# Swaps in a minibinder against a blue copper protein

The target is a blue (type 1) copper domain-containing protein from Chloroflexota.

Target sequence: MLSGVPWLTGCGGAAEPIVEMGDGVQFDPLTLTVKVGATVTWQNTSTGMVHTATGDPAAVVDPANVRLPAGAAPWDSGPIRGGGSWSYRFDLPGEYRYCCVPHELAGMVATIVVEP

Starting binder sequence: WLRRLLRSGKSPEEKLRELLDRAEEYYERALEVAFSDRRRRVRYYRLMKRIKRAIKELKRRHPEVFRKFESRPIVRIYRNSPDF

The predicted pose of the binder on its target:
């Protein structure tokens, strides 16, 4: 199971898009740009925190923390425990604002820009 | 209680300590119910936002006192917010 070669995707080239969620309670990077059809992987690098990648206005306290392009379906990783990961393919271009449900108040919000 | 604490005669340091302790408590409780009780999660988040505003005001007025608490984990969490 361990995808032990994501780093081996090439030197300085088109590495798989990864967003880290660590003990700093932030998505890294805060803005990630990908092309339509790309799969983004969220990795929980924290020692014991639970994180989510949540693009669903119904799942959050403040709906301003989530914004989807017109026509996009909502998405939600659910709980990702430390050392876990979750992936999602973006088939509709636009700007996706999303947040971590357990850390919404902490301002754990980020953006995926999906280019045509 | 928040208004009562802020109007009390306690020192800024004591007020900050109590605010940070309470914020940490609500943060932990919000995490415990993050996926099981949306109504309670909303309530804890709103309480934490009110506490954040009070801490921010005390931080602005008494930055030397606030520095004593900079290592608290809850402070790092609030600093992720751009308005803190």
């Amino acid at each position: 199971m361990l995808s032990g070669v994501p780093w081996l995707t090439g030197c300085g080239g088109a590495a798989e898009p990864i967003v880290e969620m660590g003990d700093g309670v932030q998505f890294d990077p805060l803005t990630l740009t990908v092309k339509v059809g790309a799969t983004v992987t969220w990795q929980n690098t924290s020692t014991g925190m639970v994180h989510t990648a949540t693009g669903d206005p119904a799942a959050v306290v403040d709906p301003a923390n989530v914004r989807l392009p017109a026509g996009a379906a909502p998405w939600d990783s659910g709980p990702i425990r430390g050392g876990g990961s979750w992936s999602y393919r973006f088939d509709l271009p636009g700007e996706y604002r999303y947040c971590c449900v357990p850390h919404e108040l902490a301002g754990m919000v980020a953006t995926i820009v999906v280019e045509p | 209680w928040l208004r009562r604490l802020l109007r009390s005669g306690k020192s800024p340091e004591e007020k900050l300590r109590e605010l940070l302790d309470r914020a940490e408590e609500y943060y932990e409780r919000a995490l415990e119910v993050a996926f099981s009780d949306r109504r309670r999660r909303v309530r804890y988040y709103r309480l934490m936002k009110r506490i954040k505003r009070a801490i921010k005001e005390l931080k602005r007025r008494h930055p030397e006192v606030f520095r004593k608490f900079e290592s608290r984990p809850i402070v790092r969490i609030y600093r992720n917010s751009p308005d803190f």

All structures and effects described here come from computation, and none has been measured in an experiment.

## L31A and K49M

What happens when the binder takes L31A in helix 2 and K49M in helix 3?

The result is a predicted loss. In the parent sequence, L31 rests against target P102 and K49 grazes target L105. The new design has no reliable pose, so it is only an inference that alanine is too short to cover the proline.

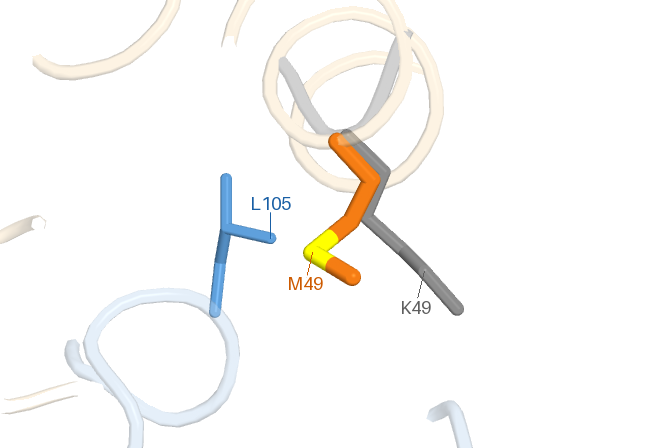
K49M near target L105, with the variant laid onto the earlier pose, the old side chain gray, the new one orange and the target blue. The close-ups each come from a single predicted structure, whose polar contacts are dashed; the description keeps to bonds found in a majority of the models.

## L31D and K49V

How do L31D and K49V fare at the same positions?

This design comes out behind in the prediction and cannot be placed with confidence. Aspartate would put a charge against the nonpolar ring of target P102, a plausible cost, though K49V may also contribute.

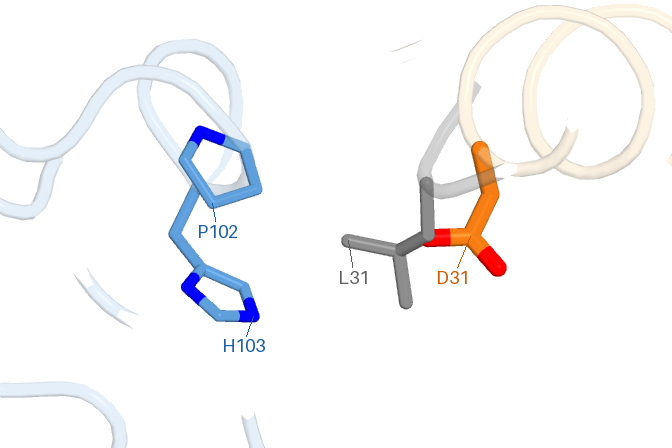
L31D beside target P102 and H103.

## F35L and R41K

What follows from F35L in a binder loop and R41K in helix 3?

Predicted affinity decreases. F35 lies against target V50, T52, P79 and P102, while R41 hydrogen-bonds to the target's A59 backbone, touches V101 and forms a salt bridge with E104. Smaller replacements may not span these patches, but no dependable pose is available to check this.

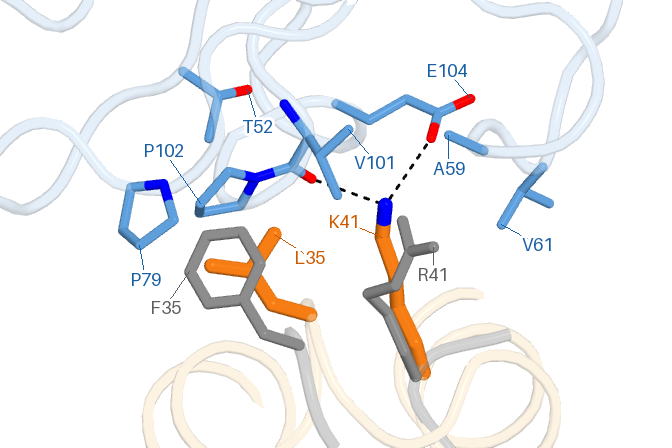
F35L and R41K among target T52, A59, V61, P79, V101, P102 and E104.

## Y45H and Y78F

Do Y45H in helix 3 and Y78F in helix 5 help or hurt?

They bring a predicted gain, and both enter the parent sequence. H45 meets target V61, E104 and L105 just as tyrosine does, and neither residue at binder position 78 holds a steady contact. The contacts leave the gain unexplained.

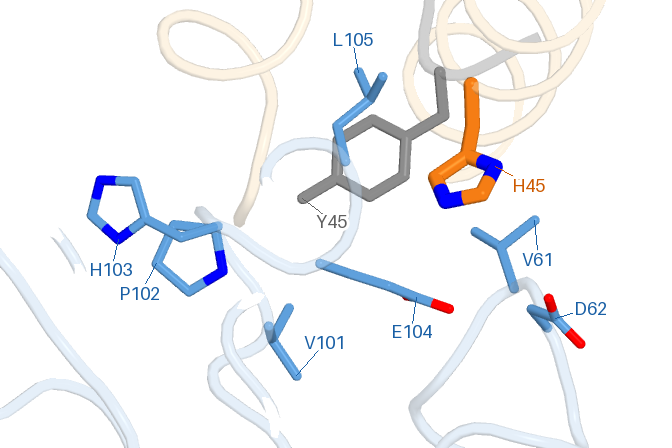
Y45H with nearby target residues, including V61, E104 and L105.

## K52L

What does K52L, in helix 3, do alone?

The design is predicted to bind more tightly and becomes the parent sequence. Lysine has no lasting contact here, whereas leucine packs against target L105. The pose shifts, bringing binder K49 and F78 onto L105 too, and F78 onto target A106. Binder A34, I77 and N80 lose their respective contacts with target P102, A106 and Q26. The gain belongs to this one swap, probably because it helps enclose L105 in nonpolar side chains.

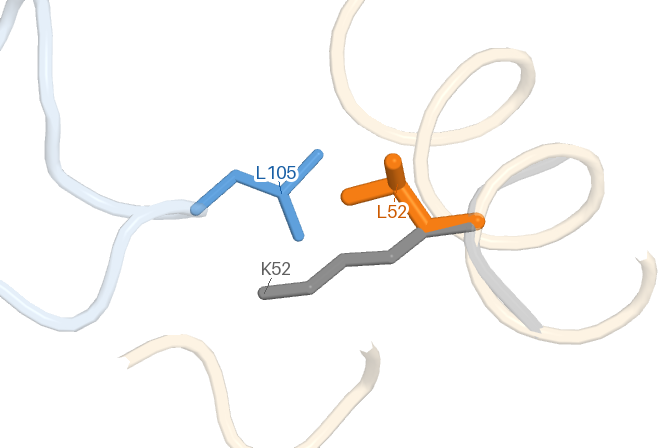
K52L beside target L105, with the old binder laid onto the new pose.

## L47K and S71N

What is the effect of L47K in helix 3 with S71N in a loop?

The predicted effect is positive, and both swaps are kept. Neither position touches the target steadily before or after, so the contacts offer no explanation.

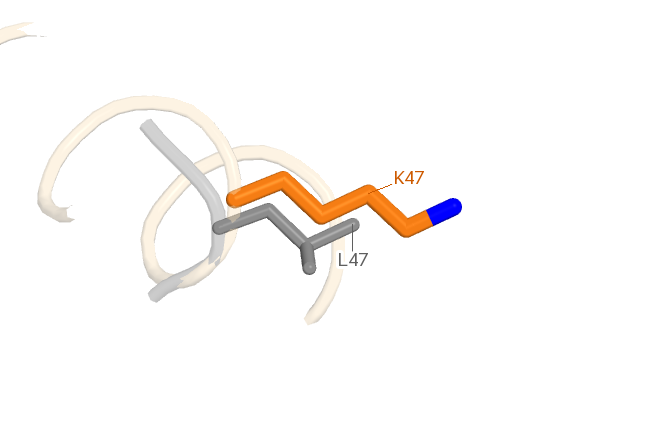
L47K, with no target residue close enough to draw.

## R29K

How does the binder respond to R29K in helix 2?

The prediction is essentially unchanged, and the parent sequence keeps R29. One positive side chain replaces another, and neither has a stable contact with the target.

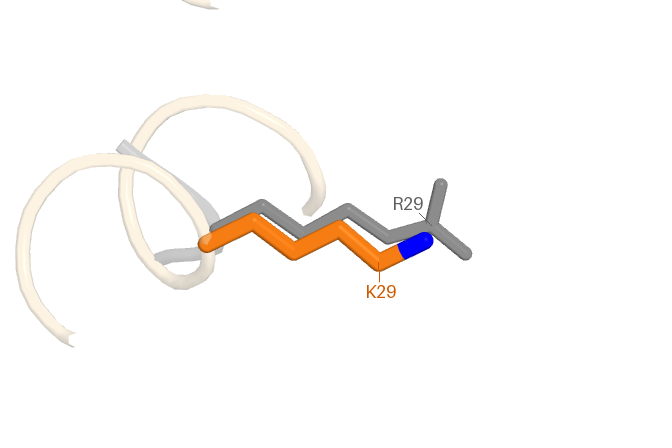
R29K, with no target residue within drawing range.

## F35L and K49R

Where does F35L lead when paired with K49R?

It leads to a predicted loss. L35 keeps target T52 and P79 and adds V101, but lets go of V50 and P102. R49 touches target L105 as lysine does, while target E104 gains a salt bridge to binder R41 and loses its contact with H45. Both designs containing F35L fall behind, which suggests that this patch prefers a broad ring, although the swap is never tested alone.

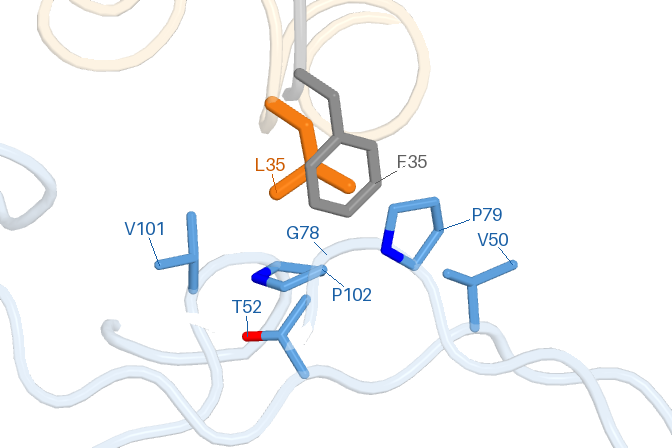
F35L among target V50, T52, G78, P79, V101 and P102.

## R41A and S81Q

What comes of combining R41A with S81Q, near the binder's C-terminus?

Predicted affinity decreases sharply. In the parent sequence, R41 hydrogen-bonds to the backbone of target A59 and S81 to that of target L105, and they also touch target V101 and A106, respectively. Alanine cannot replace arginine's polar group, and glutamine may be too long for serine's place. With no trustworthy pose, both explanations remain tentative.

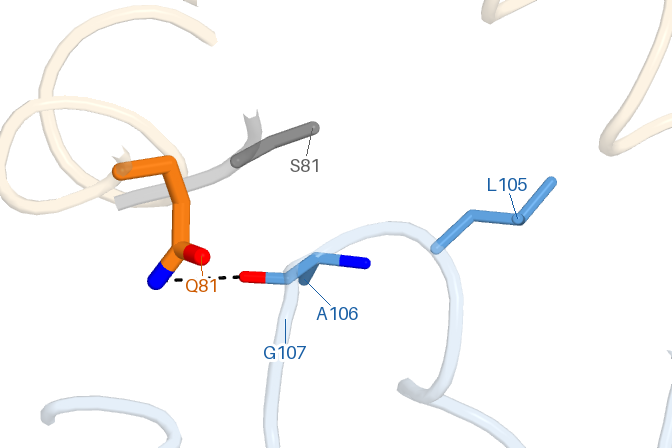
S81Q near target L105, A106 and G107.

## R38I and H45F

How do R38I and H45F, both in helix 3, compare with the parent sequence?

The design is predicted to bind more weakly. I38 settles on target A59, where R38 only brushes A58. F45 keeps target V61 and L105 but trades E104 for V101 and P102. Meanwhile, binder F35 exchanges target P102 for G78, and I77 loses target V25 and M49. The added nonpolar contacts may come at the expense of existing packing.

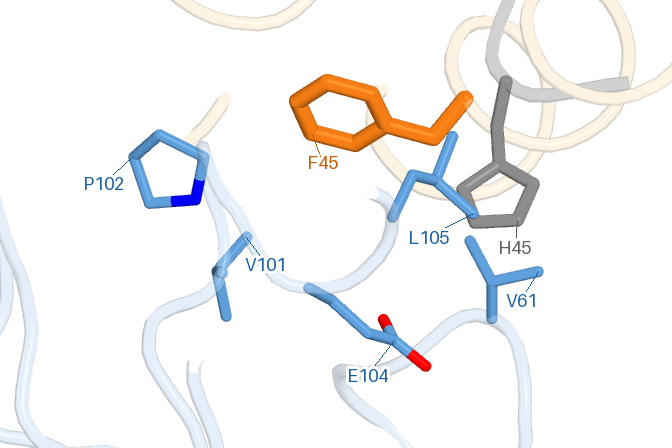
H45F among target V61, V101, P102, E104 and L105.

## H45Y and L52K

What if H45Y and L52K restore two starting residues?

The predicted loss is large. Y45 has the same target partners as histidine, but K52 gives up target L105. Binder F78 also leaves target L105 and A106, and I77 leaves target M49, although N80 gains a hydrogen bond to the target's V25 backbone. Since K52L alone is favorable, the breakup of the cluster around L105 is the likely main cause.

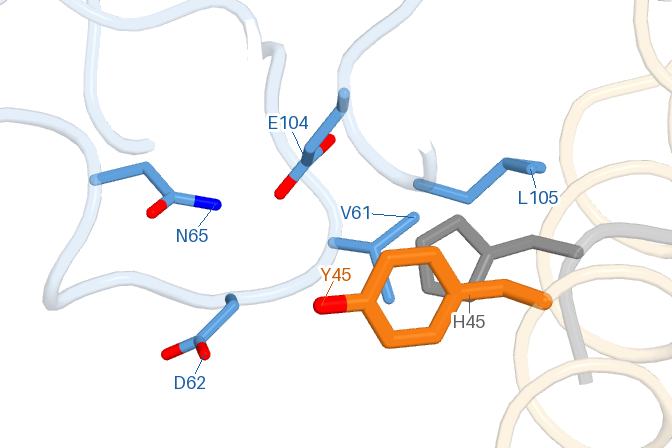
H45Y among target V61, D62, N65, E104 and L105.

## I77Y

What difference does I77Y make in helix 5?

Its predicted effect is negative. Tyrosine lies against target V25 and M49, as isoleucine does. Binder R79 gains hydrogen bonds to target Q26 and the G24 backbone, while H45 loses target E104. The bulkier ring may disturb the fit, but the contacts give no clear reason.

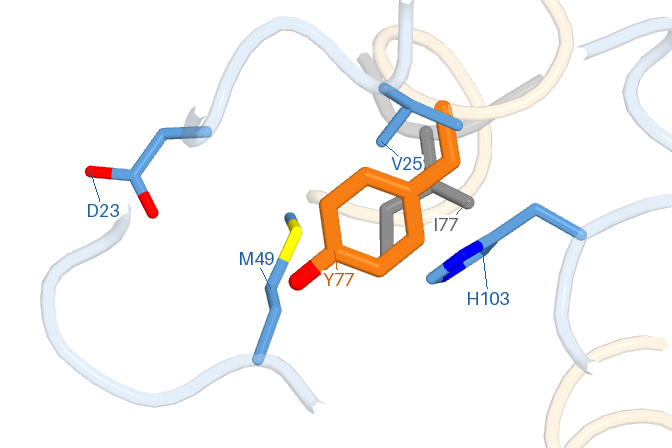
I77Y near target D23, V25, M49 and H103.

## M48W and S81Y

How does a design with M48W in helix 3 and S81Y perform?

It comes out behind in the prediction. Both new residues retain the old contacts, with W48 adding a hydrogen bond to the target's L105 backbone and Y81 reaching target G107. Binder Y27, A30 and A34 gain packing too. However, Y27 loses its hydrogen bond and packing with target H103, and R41 leaves target V101. The large rings may displace interactions worth more than those they add.

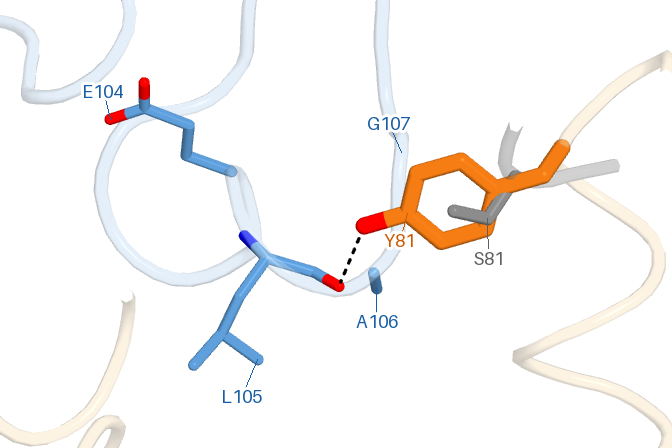
S81Y near target E104, L105, A106 and G107, with the old binder laid onto the new pose.

## F35H and L52F

Which way do F35H and L52F move the prediction?

Predicted affinity decreases. H35 hydrogen-bonds to target D76 and touches G78 and P79, but loses V50, T52 and P102. F52 stays on target L105. A new hydrogen bond may not repay the packing lost with a smaller, more polar ring, though L52F could share the blame.

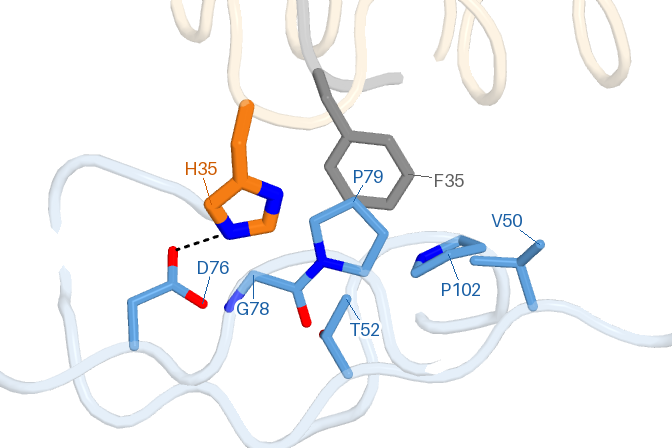
F35H among target V50, T52, D76, G78, P79 and P102.

## R79S and S81Y

What happens when S81Y is paired with its loop neighbor R79S?

The design falls far behind in the prediction. Position 79 has no steady contact either way. Y81 touches target L105 and A106 but lacks serine's hydrogen bond to the L105 backbone, and binder K49 also loses L105. Every design that enlarges S81 does worse, hinting that a small polar residue fits best, though each carries a second swap.

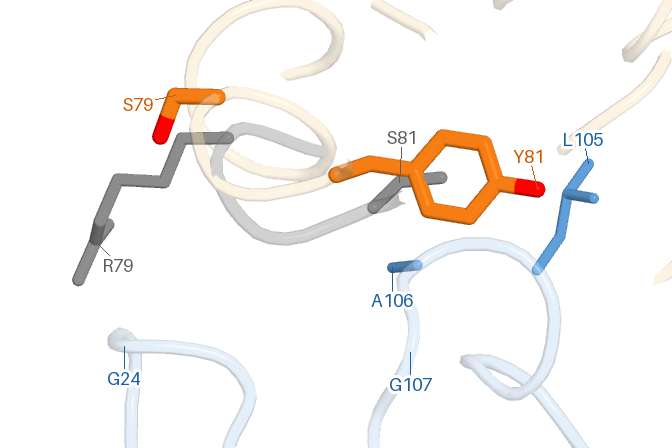
S81Y and R79S near target G24, L105, A106 and G107.

## F35W and R76H

What results from F35W together with R76H in helix 5?

Predicted affinity increases, and both swaps join the parent sequence. W35 spreads over target T52, D76, G78, P79 and V101 and hydrogen-bonds to D76. Binder H76 bonds to the backbone of target D23, where arginine has no steady partner.

The pose shifts: binder L31 gains target V50, R38 forms a salt bridge with target D56, H45 moves from target V61 to V101, and R41 loses target A59 and V101. Tryptophan plausibly combines broad packing like phenylalanine's with the hydrogen bond seen for histidine, but its share cannot be separated from that of R76H.

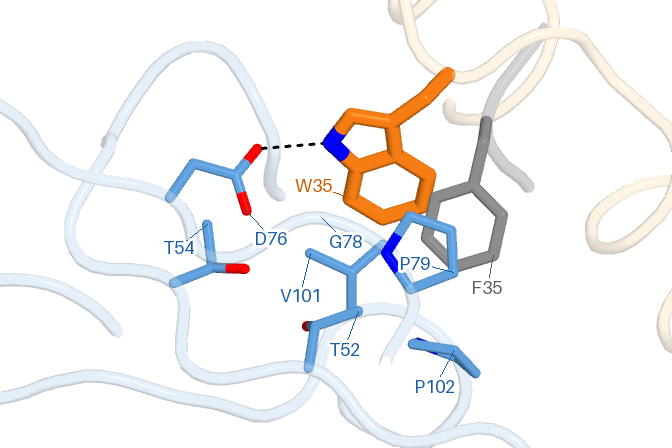
F35W among target T52, T54, D76, G78, P79, V101 and P102.

## R38V and R43E

How do R38V and R43E in helix 3 affect the design?

It comes out ahead in the prediction, and both swaps are carried forward. V38 only skims target A58 and A59, giving up arginine's salt bridge with D56 and firmer contact with A58. Binder position 43 has no stable contact before or after. Reducing the helix's positive charge might help, but the contacts do not account for the gain.

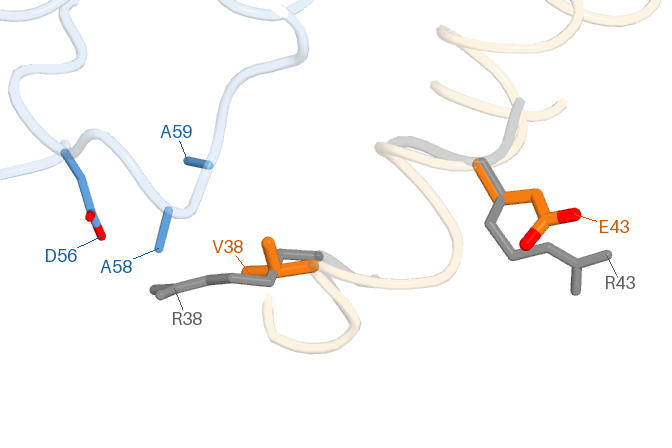
R38V and R43E with target D56, A58 and A59.

## F78S and P82Y

What do F78S and the loop swap P82Y do together?

They produce a large predicted loss, and the binder can no longer be placed reliably. In the parent sequence, F78 covers target L105 and A106, while P82 hardly reaches L105. Losing the nonpolar ring probably opens that cluster, though replacing proline may also alter the loop.

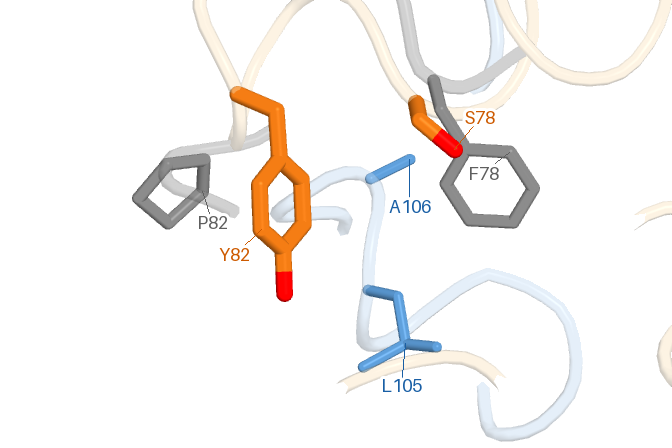
F78S and P82Y near target L105 and A106.

## What this target wants from a binder

The best design overall is the one made with R38V and R43E, which also carries F35W, Y45H, L47K, K52L, S71N, R76H and Y78F. It is predicted to bind far more tightly than the start, and its interface is modelled with confidence.

Final binder sequence: WLRRLLRSGKSPEEKLRELLDRAEEYYERALEVAWSDVRRRVEYHRKMKRILRAIKELKRRHPEVFRKFENRPIVHIFRNSPDF

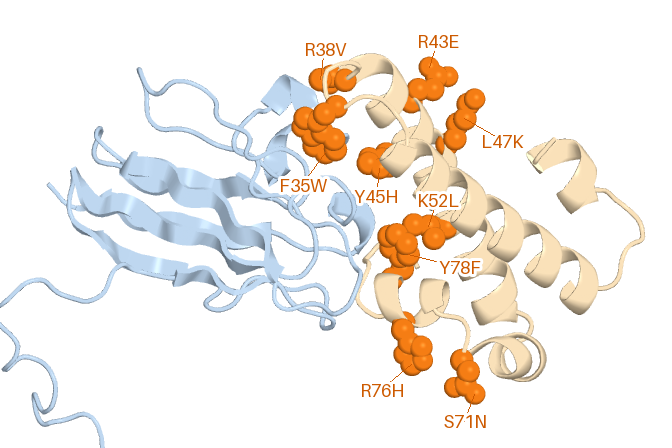
The whole final complex, with the target pale blue, the binder pale orange and side chains that differ from the start as orange spheres.

The predictions favor nonpolar packing around target L105, supplied by binder M48, L52, F78 and probably the hydrocarbon stem of K49. Leucine at 52 has the clearest support, since it is tested alone. Beside this cluster, a small polar S81 hydrogen-bonds to the target's L105 backbone and touches A106.

They also favor a large aromatic residue at binder position 35, with tryptophan covering the target's T52, P79 and V101 patch and bonding to D76. Nonpolar L31 covers target V50 and P102, Y27 offers a ring and a hydrogen bond to target H103, and H45 sits against target V101. Binder R46 on target V61 and R79 on the target's G24 backbone complete the interface.

Mostly on the evidence of paired swaps, the predictions argue against small or charged residues at binder position 31, leucine or histidine at 35, phenylalanine at 45, lysine at 52, serine at 78, and extra bulk at 48, 52, 77 or 81. Added contacts alone do not ensure a predicted gain, so each needs weighing against the packing it displaces.